The target is the LPS-assembly lipoprotein LptE from Burkholderiales.

Target sequence: MPGRRALMASLLAGAGLGACGFKLRGATELPFSRIALAGFAPHSPLAEELRRTLAHSAEVVASPAQAQVVLFALSDRRERSVVASTTAGQVRELTLRVRLEFKLATPGGRELIAPTELLLSRDMSYTETFALGKEYEEAQLMKAMQTDIVEQLMRRLAHVKGLAG

Starting nanobody, numbered sequentially along the chain: QVKLEESGGGLVQAGRSLRLSCAASEHKYPIIYIGWFRQAPGKERESVAVIEAADGSTSYADSVKGRFTISRDNAKKTLYLQMNSLKPEDTAVYYCAAFYSSSELPSSWGQGTQVTVSS

The two are predicted to dock like this:
Amino acid sequence: MPGRRALMASLLAGAGLGACGFKLRGATELPFSRIALAGFAPHSPLAEELRRTLAHSAEVVASPAQAQVVLFALSDRRERSVVASTTAGQVRELTLRVRLEFKLATPGGRELIAPTELLLSRDMSYTETFALGKEYEEAQLMKAMQTDIVEQLMRRLAHVKGLAG
Amino acid sequence: QVKLEESGGGLVQAGRSLRLSCAASEHKYPIIYIGWFRQAPGKERESVAVIEAADGSTSYADSVKGRFTISRDNAKKTLYLQMNSLKPEDTAVYYCAAFYSSSELPSSWGQGTQVTVSS
Repeated sequence: MPGRRALMASLLAGAGLGACGFKLRGATELPFSRIALAGFAPHSPLAEELRRTLAHSAEVVASPAQAQVVLFALSDRRERSVVASTTAGQVRELTLRVRLEFKLATPGGRELIAPTELLLSRDMSYTETFALGKEYEEAQLMKAMQTDIVEQLMRRLAHVKGLAG
Repeated sequence: QVKLEESGGGLVQAGRSLRLSCAASEHKYPIIYIGWFRQAPGKERESVAVIEAADGSTSYADSVKGRFTISRDNAKKTLYLQMNSLKPEDTAVYYCAAFYSSSELPSSWGQGTQVTVSS
């Protein structure tokens, strides 16, 4: 039988090849190891997703005084606008928006990212036959926009400069 | 914006105590948190202790936990920092500051008060 070293080398080579072309979405490398969130509402869905995503790459600390950076939520909103309706007032088209306005600073107040708005929108149309399915579709569109905003935010955090100062 | 004025700094022997005060003006914009910060010579300003506006919870830097206490008198519009068991490493200019929940307002900072702790 080939030695156990040959089997281990084959397994390592296979694992190495699989890992080389793969990037985990939640494995974004950050230039800091401790971050605090401030200004989010207690049960913000965006903040909950952001905490989970950050936890793959950094410690999310409760206390700004113990963080290396503080992410401030200046606005965190979900919006609906009726774009079209029938003459009887039935909704035919909505615009859905997820809006985050944020900044990043050191605990000592030095600004690392100036106030920045991330805004996504999606149009959604109704058919008369599936109103209940449209509530589910609306929730899925909002969730997808929220996830996209979290991903955009993670990319900005990954490129932060000036933390050594 | 709030106007902030610190007082109570000075020269003090290691192991002793000081209490800093920060007088705050009336303000109309929501604050995310308010707290004490310090800057030692040649170092970046750091957070010492903060009060979160939403629930009144307090947090402290590890270097001061157990020795410093932040408190607030809402009737007098005054923020305090009680500094016990002072060490030479606590020597710094101490600032109070407020951080707003508005993108159009920068944080407000006081002028600072010097604390010097001798051996």

All structures and binding effects described here are computed predictions, not measurements.

The first candidate puts tryptophan in place of the binder's Phe99, in CDR3, and predicted affinity falls sharply. Phe99 rests against the target's Phe72 and Gly109, whereas the mutant cannot be placed reliably on the target. The larger indole may not fit this space.

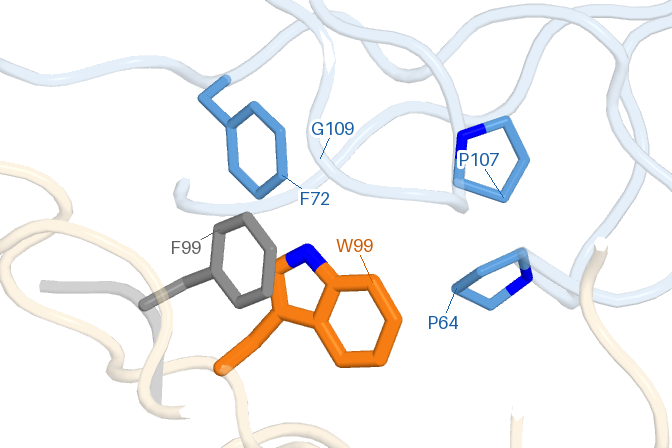
Tryptophan in place of Phe99 near the target's Phe72 and Gly109, with the old side chain gray, the new one orange and target residues blue. In every panel, a dashed line is a polar contact in that particular model; the text counts only contacts that most of the models share.

Next come valine for Ile32 and phenylalanine for Tyr33 in CDR1, lysine for Ser59 in CDR2, and asparagine for Phe99: a large loss in predicted affinity. Phe33 keeps tyrosine's contacts, but Val32 gives up isoleucine's packing against the target's Ala38, Gly39 and Phe72. Lys59 loses serine's hydrogen bond to target Ser63, while Asn99 gains one to target Lys103. The binder shifts, weakening its framework's hold on the target's Thr106–Gly108 loop. No single mutation can be blamed.

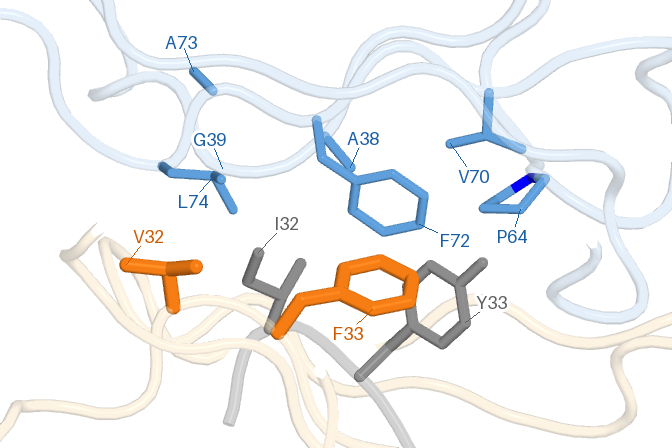
Phenylalanine for Tyr33 and valine for Ile32, near the target's Ala38, Gly39, Pro64 and Phe72.

With aspartate for Tyr33, tyrosines for Glu52 and Ser59, and isoleucine for Ser101, the computed effect on binding is strongly negative. No dependable pose emerges. Tyr33 ordinarily lies against the target's Ala38, Pro64 and Phe72, so a charge on that nonpolar patch is one plausible cause among several.

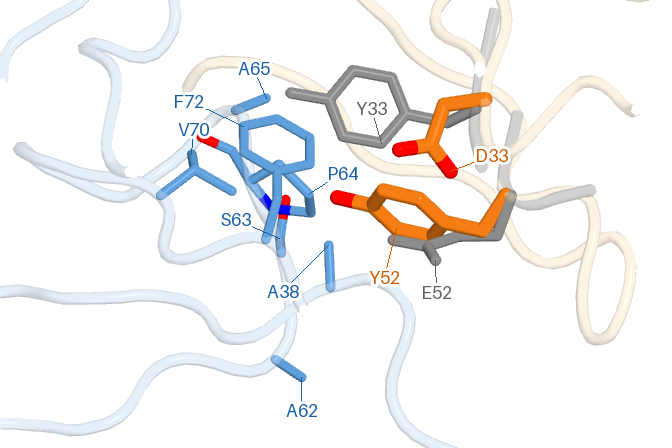
Aspartate for Tyr33 and tyrosine for Glu52, overlaid on the earlier pose near the target's Ala38, Pro64 and Phe72.

Glycine in place of Tyr33, methionines in place of Val50 and Glu52, and tryptophan in place of Ser102 greatly lower predicted affinity. Again the binding position is uncertain. Glycine removes a ring that covers target Pro64, and methionine alters Val50's fit against the same proline, but their effects cannot be separated from the others.

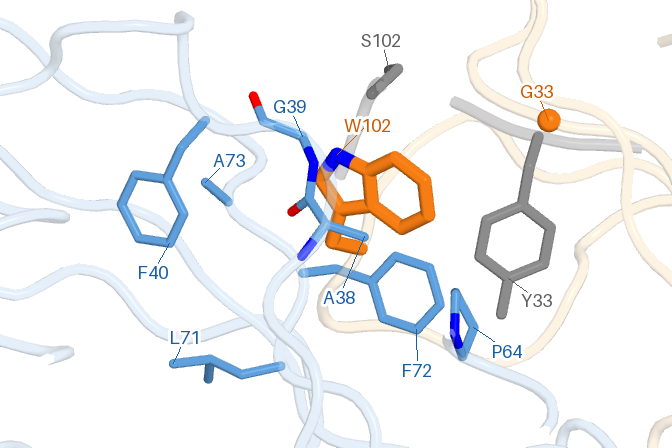
Tryptophan for Ser102 and glycine for Tyr33, overlaid on the earlier pose near the target's Ala38, Pro64 and Phe72.

Alanine in place of Leu105, in CDR3, brings a gain in predicted affinity. Neither side chain makes lasting contact with the target, so the contacts do not explain the result. This candidate becomes the best design so far.

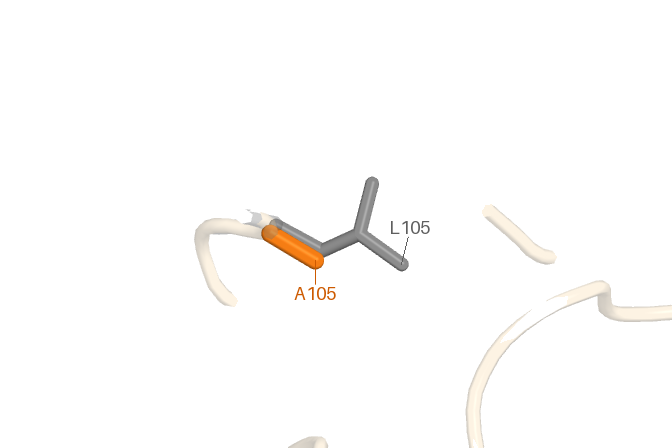
Alanine in place of Leu105, with no target residue close enough to draw.

The modelled effect of glycine in place of the binder's Ser103 is negative. Both residues only brush the target's Leu74, Glu101 and Pro115. With contacts unchanged, one possible explanation is that glycine loosens CDR3, making the loop costlier to order on binding. Serine stays.

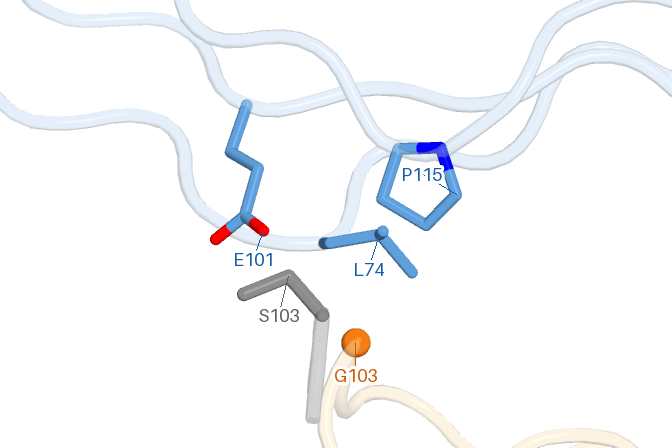
Glycine in place of Ser103, near the target's Leu74, Glu101 and Pro115.

Against the best design so far, serine for Ala54, isoleucine for Thr58, lysine for Ser101 and proline for Ser103 raise predicted affinity. The CDR2 positions, 54 and 58, have no persistent target contact before or after. In CDR3, Lys101 trades serine's hydrogen bond to the backbone of target Leu74 for bonds to the backbone of Gly39 and Ala73, and lies along Leu74. Pro103 also settles against Leu74 and may stiffen the loop. Although binder Tyr60 loses a backbone hydrogen bond to target Gln66, the group succeeds, and all four mutations carry forward with the credit undivided.

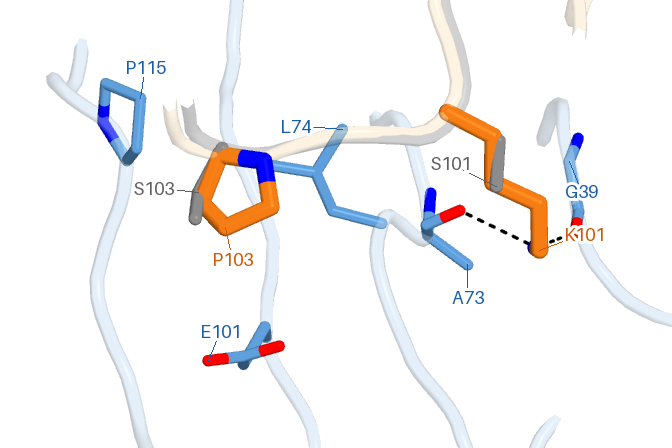
Lysine for Ser101 and proline for Ser103, near the target's Gly39, Ala73 and Leu74.

Leucine in place of Ile32 gives a large loss in computed affinity. Leucine still meets the target's Gly39 and Phe72 but no longer packs against Ala38. Elsewhere, binder Pro103 gains contacts while binder Asp62 stops packing against target Gln66. The two side chains are isomers, which suggests that the position of the branch matters here, beyond hydrophobicity alone.

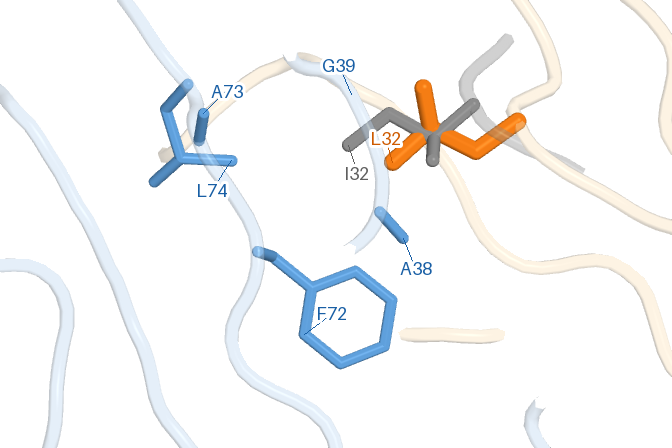
Leucine in place of Ile32, near the target's Ala38, Gly39 and Phe72.

For asparagine in place of Ile32, threonine in place of Val50, aspartate in place of Glu52 and arginine in place of Lys101, the predicted effect is strongly negative. Asn32, Asp52 and Arg101 all hydrogen-bond to target backbone, at Ala73 or Gly39. However, Ile32's packing disappears, Thr50 only grazes target Pro64, and arginine lacks lysine's hold on Ala73 and Leu74. Binder Glu44 also loses its bond to target Thr106. New polar contacts apparently do not repay these losses.

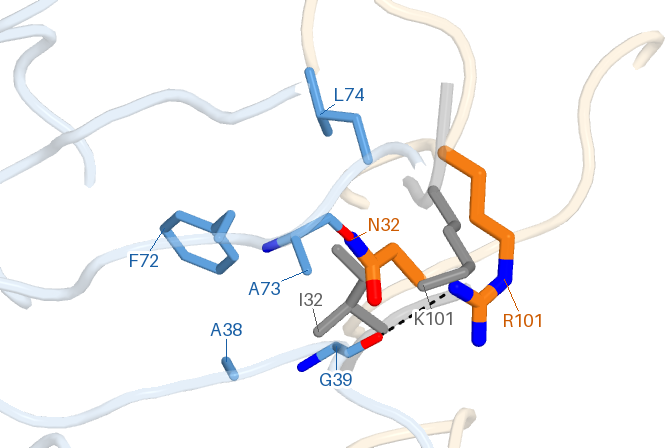
Asparagine for Ile32 and arginine for Lys101, near the target's Gly39, Phe72 and Ala73.

Threonines for Val50 and Ser102, isoleucine for Glu52 and leucine for Lys101 lower predicted affinity sharply. This candidate has no trustworthy pose. Leucine cannot supply lysine's side-chain hydrogen bonds, and threonine brings a hydroxyl to the contact with target Pro64; either could contribute.

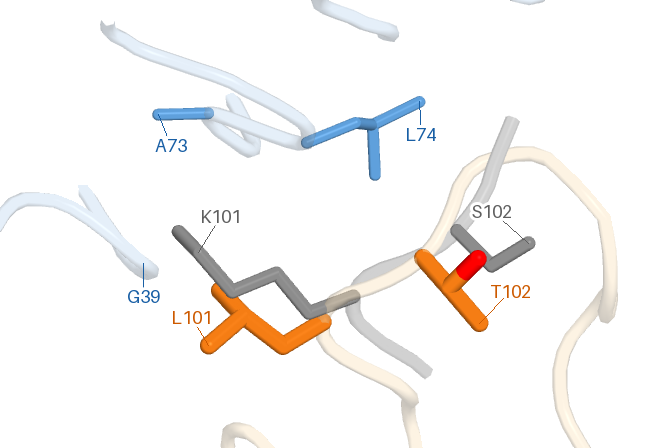
Leucine for Lys101 and threonine for Ser102, near the target's Gly39, Ala73 and Leu74.

Leucine in place of Tyr33 yields essentially no change in predicted affinity. It keeps the packing against the target's Pro64 and Phe72 and loses Ala38, while binder Glu52 moves against Pro64 and other contacts rearrange. An aromatic ring therefore seems dispensable here if a sizeable nonpolar side chain remains. Tyr33 is retained.

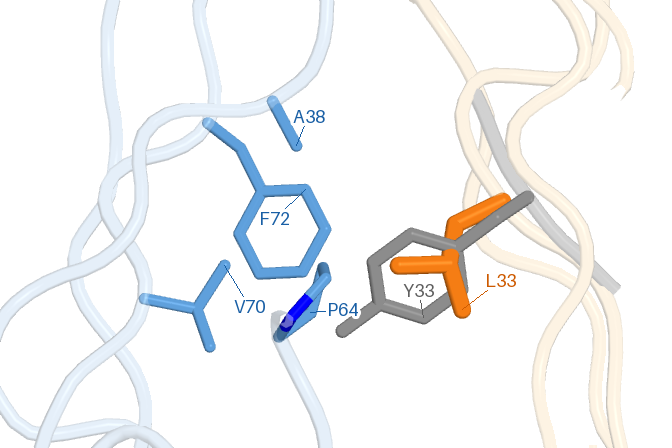
Leucine in place of Tyr33, near the target's Ala38, Pro64 and Phe72.

The computed effect of proline for Ser59, leucine for Phe99, glycine for Ser102 and alanine for Pro103 is strongly negative. The complex cannot be modelled with confidence. Proline lacks the hydroxyl that bonds to target Ser63, leucine removes the ring beside target Phe72, and the other mutations may relax CDR3. Their shares are unknown.

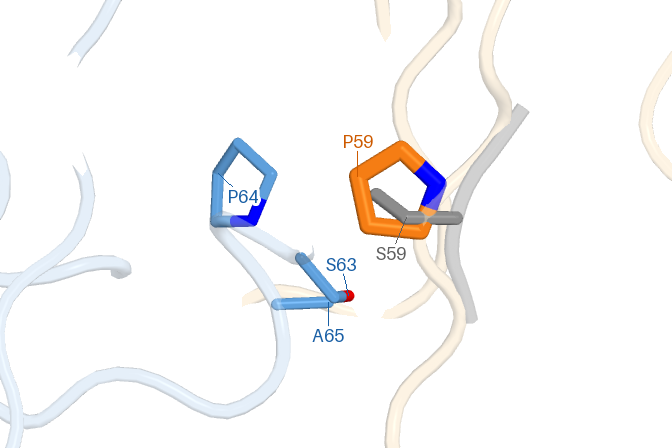
Proline in place of Ser59, overlaid on the earlier pose near the target's Ser63, Pro64 and Ala65.

Glutamate in place of the binder's Lys101 drops predicted affinity far below that of the best design so far. It makes only glancing contact with the target's Gly39, Ala73 and Leu74, and binder Phe99 loses touch with target Gly109. Lysine probably donates its hydrogen bonds to backbone carbonyl oxygens, which a carboxylate cannot do and would tend to repel.

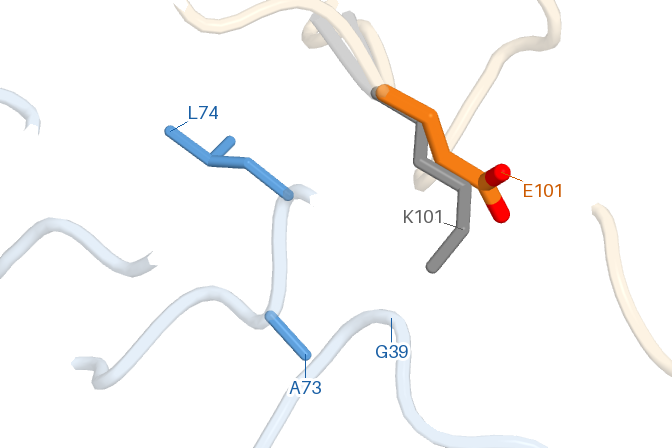
Glutamate in place of Lys101, near the target's Gly39, Ala73 and Leu74.

Phenylalanine in place of Glu52, in CDR2, produces a gain in predicted affinity. Glutamate only skims the target's Ala62 and Pro64, whereas the ring packs against Pro64, and binder Pro103 additionally reaches target Glu101. Aromatic rings pair well with proline, a likely reason for the gain. Tyrosine here fared poorly earlier, but alongside other mutations. Phe52 joins the best design so far.

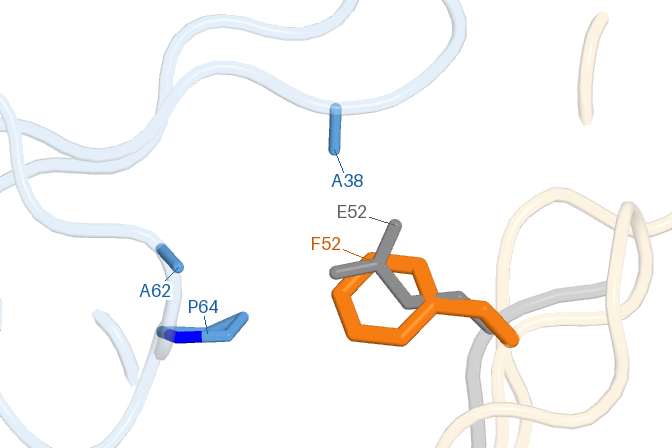
Phenylalanine in place of Glu52, near the target's Ala38, Ala62 and Pro64.

The modelled effect of phenylalanine in place of Tyr100, in CDR3, is about neutral. Either ring makes only marginal contact with target Leu74, so the hydroxyl appears to matter little. Binder Tyr60 regains its backbone bond to target Gln66 without evident benefit, and Tyr100 stays.

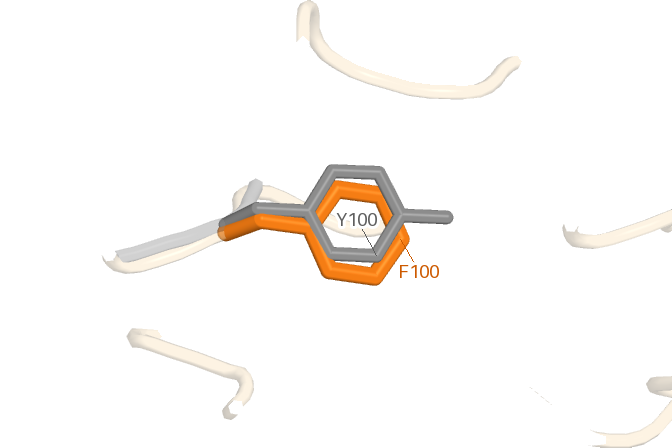
Phenylalanine in place of Tyr100, with no target residue close enough to draw.

The best design overall carries Phe52, Ser54, Ile58, Lys101, Pro103 and Ala105. It is predicted to bind far better than the starting nanobody, with a confidently modelled interface.

Final sequence: QVKLEESGGGLVQAGRSLRLSCAASEHKYPIIYIGWFRQAPGKERESVAVIFASDGSISYADSVKGRFTISRDNAKKTLYLQMNSLKPEDTAVYYCAAFYKSPEAPSSWGQGTQVTVSS

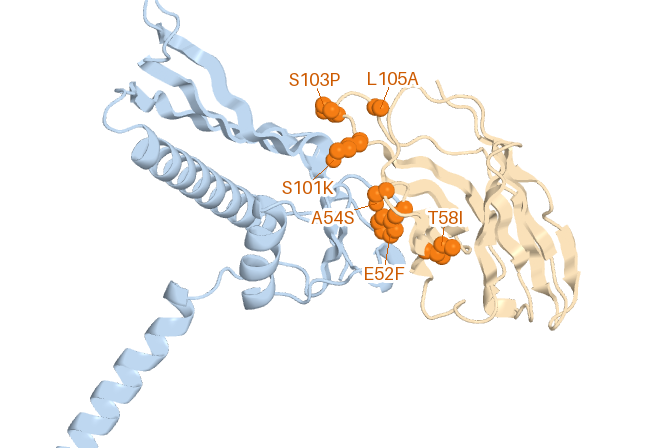
The final complex, with the target pale blue, the binder pale orange and side chains that differ from the start as orange spheres.

The predictions favor a binder that covers the target's Ala38, Gly39, Pro64 and Phe72 with well-fitted nonpolar side chains: isoleucine at binder position 32, tyrosine or leucine at 33, and phenylalanine at 52 and 99, with Val50 alongside. They favor lysine at 101, reaching the target backbone at Gly39 and Ala73. Proline at 103 accompanies it against target Leu74, though it was never tested alone, and alanine at 105 helps for reasons the contacts do not reveal.

The favored designs also keep their framework contacts: Glu44 with the target's Thr106 and Arg110, Arg45 and Trp109 at target Gly108, Ser47 against target Ala65 and Pro107, and Asp62 with target Gln66. In CDR2, Ser59 keeps its hydrogen bond to target Ser63. The clearest things to avoid, each predicted to weaken binding on its own, are leucine at binder position 32, tryptophan at 99, glutamate at 101 and glycine at 103.